Designing an antibody Fv against a bacterial DUF2795 domain-containing protein

This site on a bacterial DUF2795 domain-containing protein is rich in aspartate and glutamate, spread over loops and helices. Carboxylates are costly to pull out of water, so a binder that covers them must make up for the hydration they lose.

Target sequence: MTRGLGGNSPANVQKYLSGVGYPADKQDLIEAARRNDAPDEVMQTIRKLPEDHYGGPQDVMKGYGEIE

Starting Fv: VH: EVQLLESGGGLVQPGGSLRLSCAASGFTFSSHEMSWVRQAPGKGLEWVSSIGSRLGSTYYADSVKGRFTISRDNSKNTLYLQMNSLRAEDTAVYYCARFPKSSSDSPDGRGVWGQGTTVTVSS VL: QAVLTQPASLSASPGASASLTCTLRSGFSERINYVYWYQQKPGSPPQYLLRYKSDSNKQQGSGVPSRFSGSKDASANAGILLISGLQSEDEADYYCMIRLGMNWVFGGGTKLTVL

Predicted starting complex, target first:
Amino acid sequence: MTRGLGGNSPANVQKYLSGVGYPADKQDLIEAARRNDAPDEVMQTIRKLPEDHYGGPQDVMKGYGEIE
Amino acid sequence: EVQLLESGGGLVQPGGSLRLSCAASGFTFSSHEMSWVRQAPGKGLEWVSSIGSRLGSTYYADSVKGRFTISRDNSKNTLYLQMNSLRAEDTAVYYCARFPKSSSDSPDGRGVWGQGTTVTVSS
Amino acid sequence: QAVLTQPASLSASPGASASLTCTLRSGFSERINYVYWYQQKPGSPPQYLLRYKSDSNKQQGSGVPSRFSGSKDASANAGILLISGLQSEDEADYYCMIRLGMNWVFGGGTKLTVL
Repeated sequence: MTRGLGGNSPANVQKYLSGVGYPADKQDLIEAARRNDAPDEVMQTIRKLPEDHYGGPQDVMKGYGEIE
Repeated sequence: EVQLLESGGGLVQPGGSLRLSCAASGFTFSSHEMSWVRQAPGKGLEWVSSIGSRLGSTYYADSVKGRFTISRDNSKNTLYLQMNSLRAEDTAVYYCARFPKSSSDSPDGRGVWGQGTTVTVSS
Repeated sequence: QAVLTQPASLSASPGASASLTCTLRSGFSERINYVYWYQQKPGSPPQYLLRYKSDSNKQQGSGVPSRFSGSKDASANAGILLISGLQSEDEADYYCMIRLGMNWVFGGGTKLTVL
């Protein structure tokens, strides 16, 4: 378990999505986060994103705002 | 029971306008991308437009871009398609659809189609 | 040239198998990811059959018999719908669908005749 990286912040979530190719579906985001060793909290955040498809990192950040 | 029910089709002259509605029930409408698909008489399926769940991003086929506007009212569980500058080639049955999610194993992620509403553009 | 190519028609005997292909034309850098399949009978809306990405990432539509299954031919950049144990009620039009970028694309459809 990785600690100390700010949990669910939008910037922290994007850190674990490094290397994802856009446009991407949510499964692509999940797989990228796993390859980057995302902690369970970040993985759960990604699974809760509202859309099934994302055109770019900005769409992911907008989706993060809708979880809350 | 998941249901999609389209309405608003009819006969209209070229250059005219129509607004289609799709009433959704039996699922959490606000959590799903929604789409319109049309089928001209004797022809195959053609995707027309989609709208994201909460972000509201919209996407259009090139054949309708600039003429059609997709929208949704999540408080009424209703999807809309405003069709302007209609042409004879827009004549089709228009289906409301929820496409399957690629990221969900739940039954809520399965595809659903309405019965369709017929649009005829003729002078 | 169609973006997704399906054979226009296919015939097979009851009890046999039918293999319906759905090919993304050359000239696209994308590889087929998820393939969605629909069945449509005359006078009716399409019905969702299944989605396929891999054997560990697939979904059967509600009430769709297991004799309907998906696969891919990676070398041909094609999705495949297999219908085994063909029955007369399988006679229908079959469409594939994929997502390219943020847009959806349907194949032209295959009319399956069971004789």

Binder residues are marked HC (heavy chain) or LC (light chain), and numbering runs sequentially along each chain. All structures and outcomes here are computed predictions, untested by experiment. Each mutant is made from, and compared with, the working design, meaning the best design so far.

1. Is HC S57N a gain, a loss or neutral for binding? Prediction: A gain. The serine in CDR-H2 has no steady partner, whereas asparagine hydrogen-bonds to target D59. The longer side chain probably spans a gap that the hydroxyl cannot. The edit joins the working design.

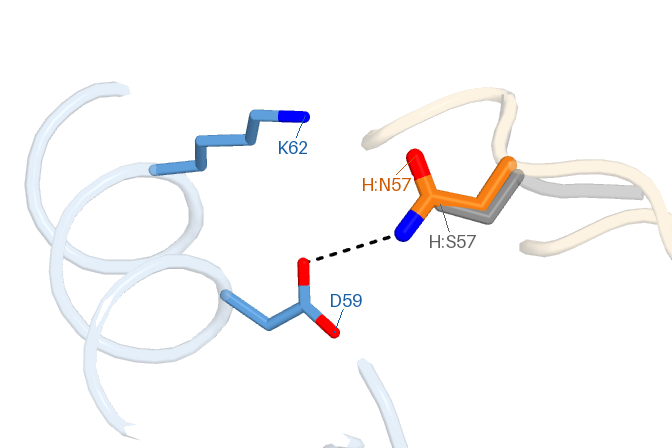
HC S57N with target D59 and K62, showing the old side chain in gray, the new one in orange and target residues in blue. Dashes in these pictures mark polar contacts in a single prediction; the text follows the consensus of the predictions, so the two can differ.

2. Would HC R54Y be preferred over the working design for engaging the target? Prediction: No, the working design binds far better. This CDR-H2 arginine rests against target P50, and its backbone hydrogen-bonds to target E51. The mutant cannot be placed reliably, so contacts do not explain the loss.

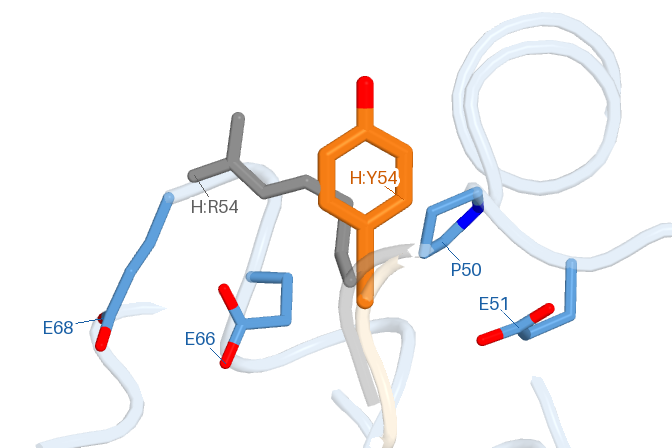
HC R54Y with target P50, E51, E66 and E68.

3. Would you keep LC R99N or drop it? Prediction: Drop it; binding suffers. The CDR-L3 arginine lies against target H53 and hydrogen-bonds to it. Asparagine may be too short to do both, although the mutant's binding geometry is uncertain.

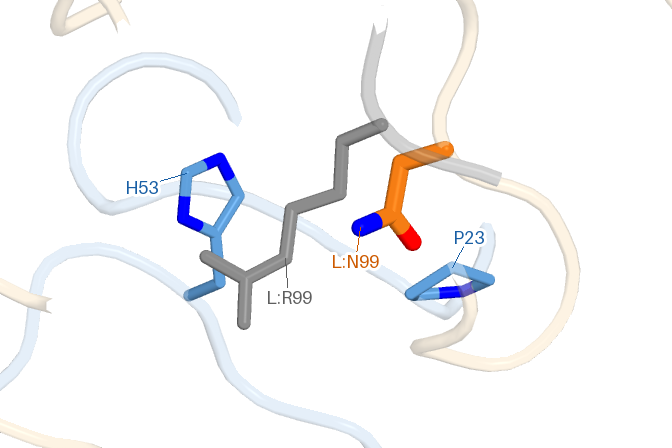
LC R99N with target P23 and H53.

4. Is the HC L55Y mutant a better binder than the working design? Prediction: No, it is a far poorer one. The CDR-H2 leucine nestles against target E51, K62 and G63 while its backbone bonds to E51. A phenol ring may be too bulky here, but there is no dependable model of the mutant complex to show it.

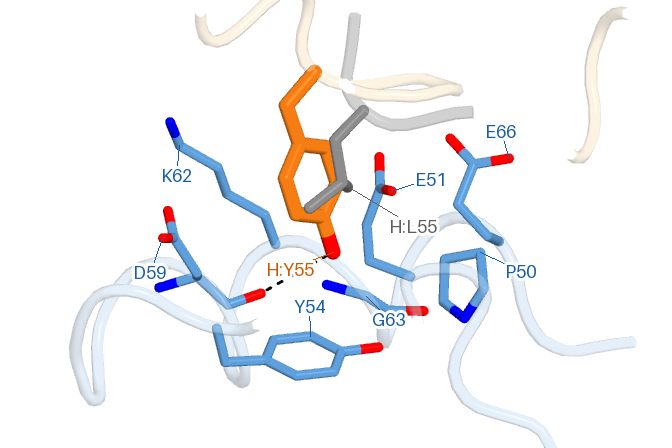
HC L55Y with target residues including E51, K62 and G63.

5. With HC S53M, would the complex be more or less stable? Prediction: Much less stable. This CDR-H2 serine hydrogen-bonds to the backbone of target P50 and holds target E51 through both its hydroxyl and its own backbone. The mutant's placement is unresolved, but a larger side chain without a hydroxyl plausibly disrupts that network.

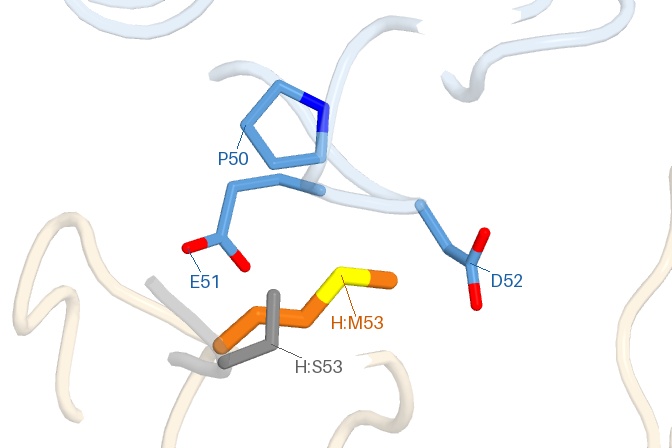
HC S53M with target P50, E51 and D52.

6. What is the binding verdict on LC Y34T? Prediction: Favorable, with stronger binding. The CDR-L1 tyrosine leans on target D25, which threonine only grazes. Meanwhile LC K53 gains a salt bridge to target D25, and LC N33 a hydrogen bond to target D28. Removing the ring may give these neighbors access to the carboxylates. The edit is carried forward alongside HC S57N.

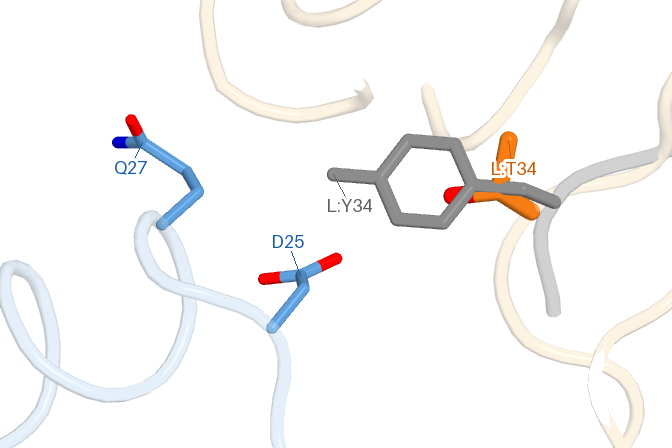
LC Y34T with target D25 and Q27.

7. Does LC K53N count as a gain, a loss or neutral? Prediction: A large loss of binding. The CDR-L2 lysine forms salt bridges with target D25 and D28, whereas the shorter, neutral asparagine makes no lasting contact. HC S103 also loses its hold on target K26 and D52, suggesting that the charge pairs help seat CDR-H3.

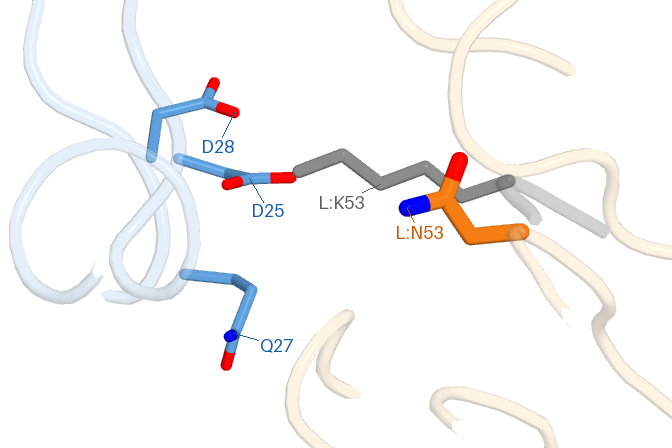
LC K53N with target D25, Q27 and D28.

8. Would HC L55H be preferred over the working design? Prediction: No, the working design binds better. Histidine still meets target E51 and K62, but lacks leucine's contact with target G63 and its backbone bond to E51. HC S53 also loses its bond to the backbone of target P50. A flat, polar ring seems to fit less well than a branched aliphatic group.

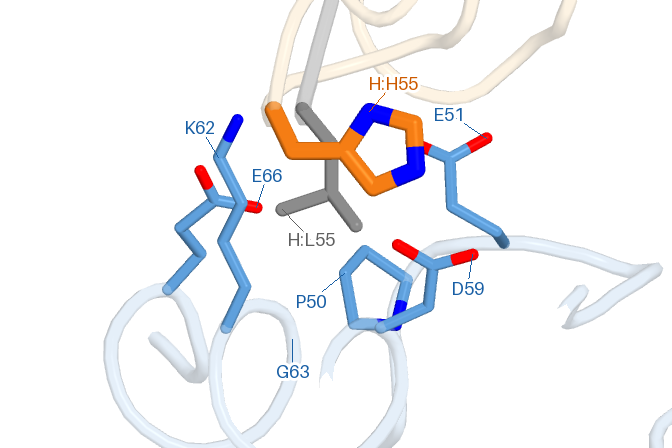
HC L55H with target residues including P50, E51, K62 and G63.

9. Should LC Y36F be kept or dropped? Prediction: Dropped; binding weakens. This CDR-L1 tyrosine just brushes target H53, and phenylalanine has no steady contact. The hydroxyl appears to matter, though so slight a contact does not explain why.

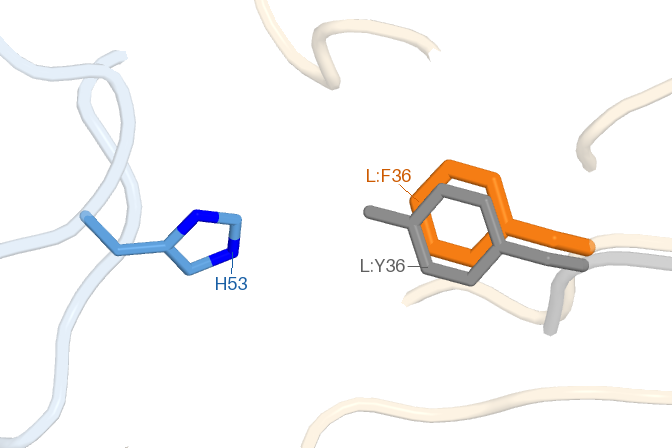
LC Y36F with target H53.

10. Does LC W104E make a better binder than the working design? Prediction: No, a much poorer one. The CDR-L3 tryptophan presses against target H53, while glutamate finds no partner. HC F99 picks up contact with H53, but LC M102 parts from target Y54 and LC N33 loses its bond to target D28. Losing a broad ring and adding negative charge near an acidic surface may both contribute.

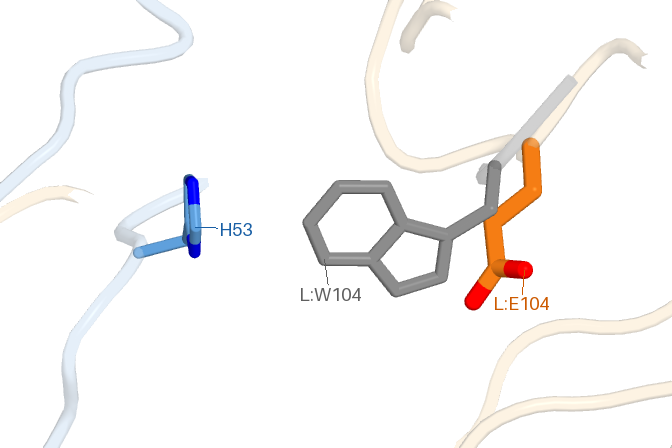
LC W104E with target H53.

11. If HC G52S goes into the binder, is the complex more or less stable? Prediction: More stable. Glycine and serine alike only skim target E51. HC S53 loses its bond to the backbone of target P50, and HC L55 its contact with target G63, so these changes do not explain the gain. Serine may restrain CDR-H2 in a useful shape. The edit enters the working design.

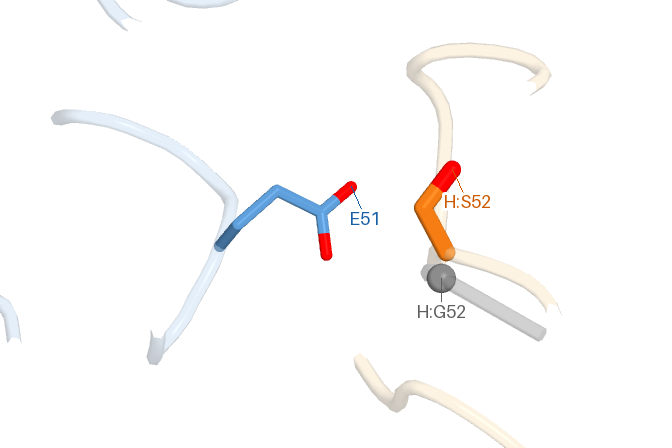
HC G52S with target E51.

12. What is the verdict on HC R54P? Prediction: Unfavorable, with far weaker binding. The arginine now touches target E66 and forms a salt bridge with target E68, besides its backbone bond to target E51. Proline lies against target P50, E51 and E66 but makes neither polar link, probably because it lacks both charge and a backbone NH. HC S52 gains a hydrogen bond to target E51, but HC S53 loses one, and LC W104 leaves target H53.

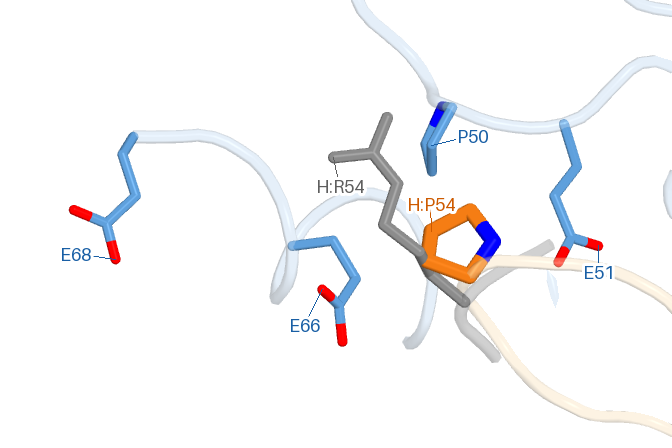
HC R54P with target P50, E51, E66 and E68.

13. Is HC L55R a gain, a loss or neutral for binding? Prediction: A large loss. Leucine now contacts target E51, D59, K62 and E66 and keeps its backbone bond to E51. Arginine scarcely reaches E66, and HC N57 loses its bond to target D59. Together with tyrosine and histidine, this suggests that a compact nonpolar fit matters more here than complementary charge.

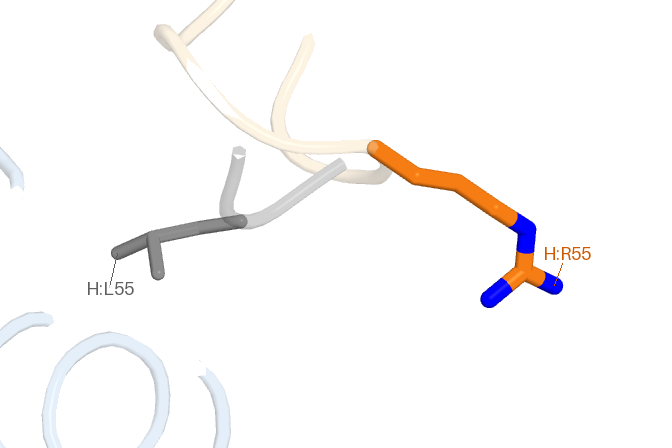
HC L55R, with the old binder laid onto the new pose and no target residue close enough to draw.

14. Would HC S102Q be preferred for engaging the target? Prediction: No, the working design binds better. The CDR-H3 serine hydrogen-bonds to both target D25 and D52. Glutamine retains the D25 contacts and the backbone bond to D52, but not the side-chain bond to D52. HC L55 loses its backbone bond to target E51, and target H53 loses its bond with LC R99 and its contact with LC W104. The longer side chain may shift the whole interface.

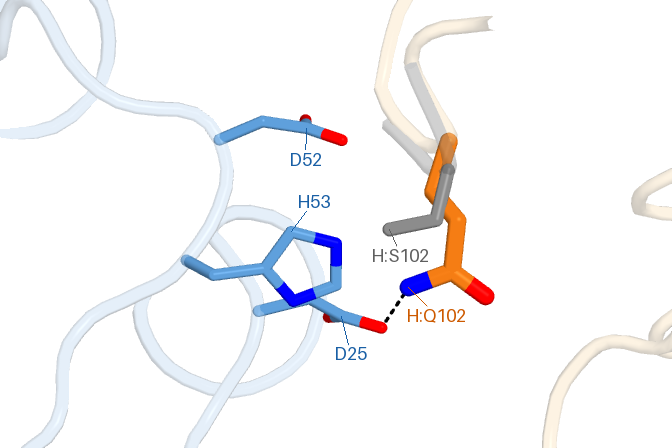
HC S102Q with target D25, D52 and H53.

15. Would you keep HC S102L or drop it? Prediction: Drop it; binding suffers. Leucine sits against target D25 and D52 and keeps the backbone bond to D52, but cannot replace the hydroxyl's bonds. Although LC N33 gains a bond to target D25, HC L55 and HC S103 lose backbone bonds to target E51 and D52 respectively, and HC S103 leaves target K26. As with glutamine, a small hydroxyl seems better suited between the two aspartates.

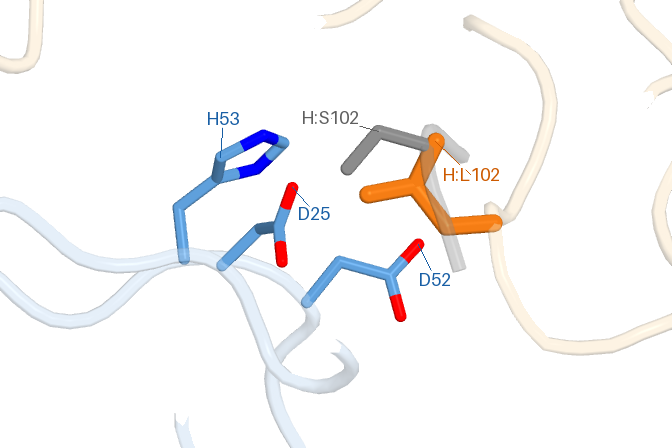
HC S102L with target D25, D52 and H53.

16. Is the LC M102Q mutant a better binder than the working design? Prediction: No, it is far poorer. The CDR-L3 methionine lies along target H53, Y54 and G55. Glutamine makes only glancing contact with target G55 and D59, and LC R99 loses its bond to target H53. The two side chains are similar in length, so the amide's polarity is the likely cause.

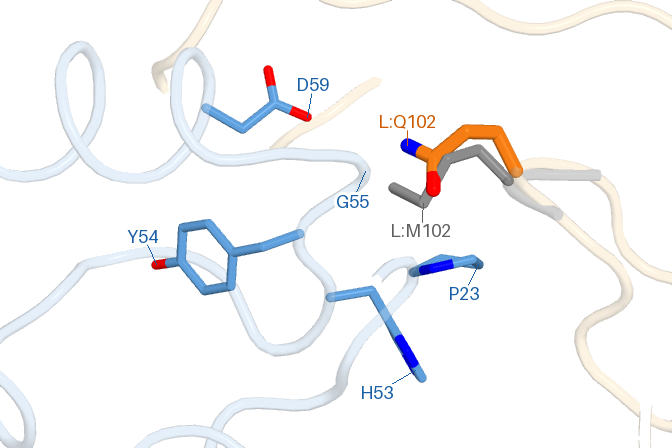
LC M102Q with target residues including H53, Y54, G55 and D59.

The best design overall carries HC G52S/S57N and LC Y34T. It is predicted to bind far better than the start, and its interface is modelled with confidence.

Final Fv: VH: EVQLLESGGGLVQPGGSLRLSCAASGFTFSSHEMSWVRQAPGKGLEWVSSISSRLGNTYYADSVKGRFTISRDNSKNTLYLQMNSLRAEDTAVYYCARFPKSSSDSPDGRGVWGQGTTVTVSS VL: QAVLTQPASLSASPGASASLTCTLRSGFSERINTVYWYQQKPGSPPQYLLRYKSDSNKQQGSGVPSRFSGSKDASANAGILLISGLQSEDEADYYCMIRLGMNWVFGGGTKLTVL

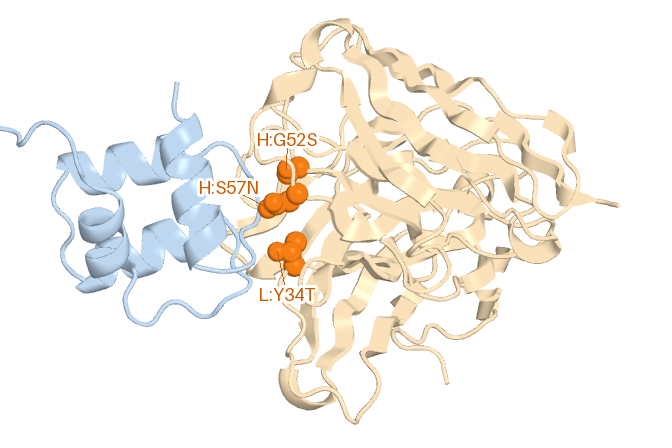
The final complex, with the target in pale blue, the binder in pale orange and side chains that differ from the start as orange spheres.

The predictions favor a binder that grips the target loop from E51 to G55. The backbone of HC residues 53 to 55 and the HC S53 hydroxyl hold target E51, while the small hydroxyl side chains of HC S102 and S103 hold target D52. Target H53 is best met by arginine at LC 99, nonpolar methionine at LC 102 and tryptophan at LC 104, with tyrosine retained at LC 36.

Around that core, the models favor positive charge at LC 53 for target D25 and D28 and at HC 54 for target E68, leucine at HC 55, and an amide at HC 57 for target D59 and K62. They also prefer threonine to tyrosine at LC 34, and serine to glycine at HC 52. They disfavor enlarging HC S53 or S102, replacing HC R54 with tyrosine or proline, neutralizing LC K53, and trading the nonpolar contacts of HC L55, LC M102 or LC W104 for polar or charged groups, even on so acidic a surface.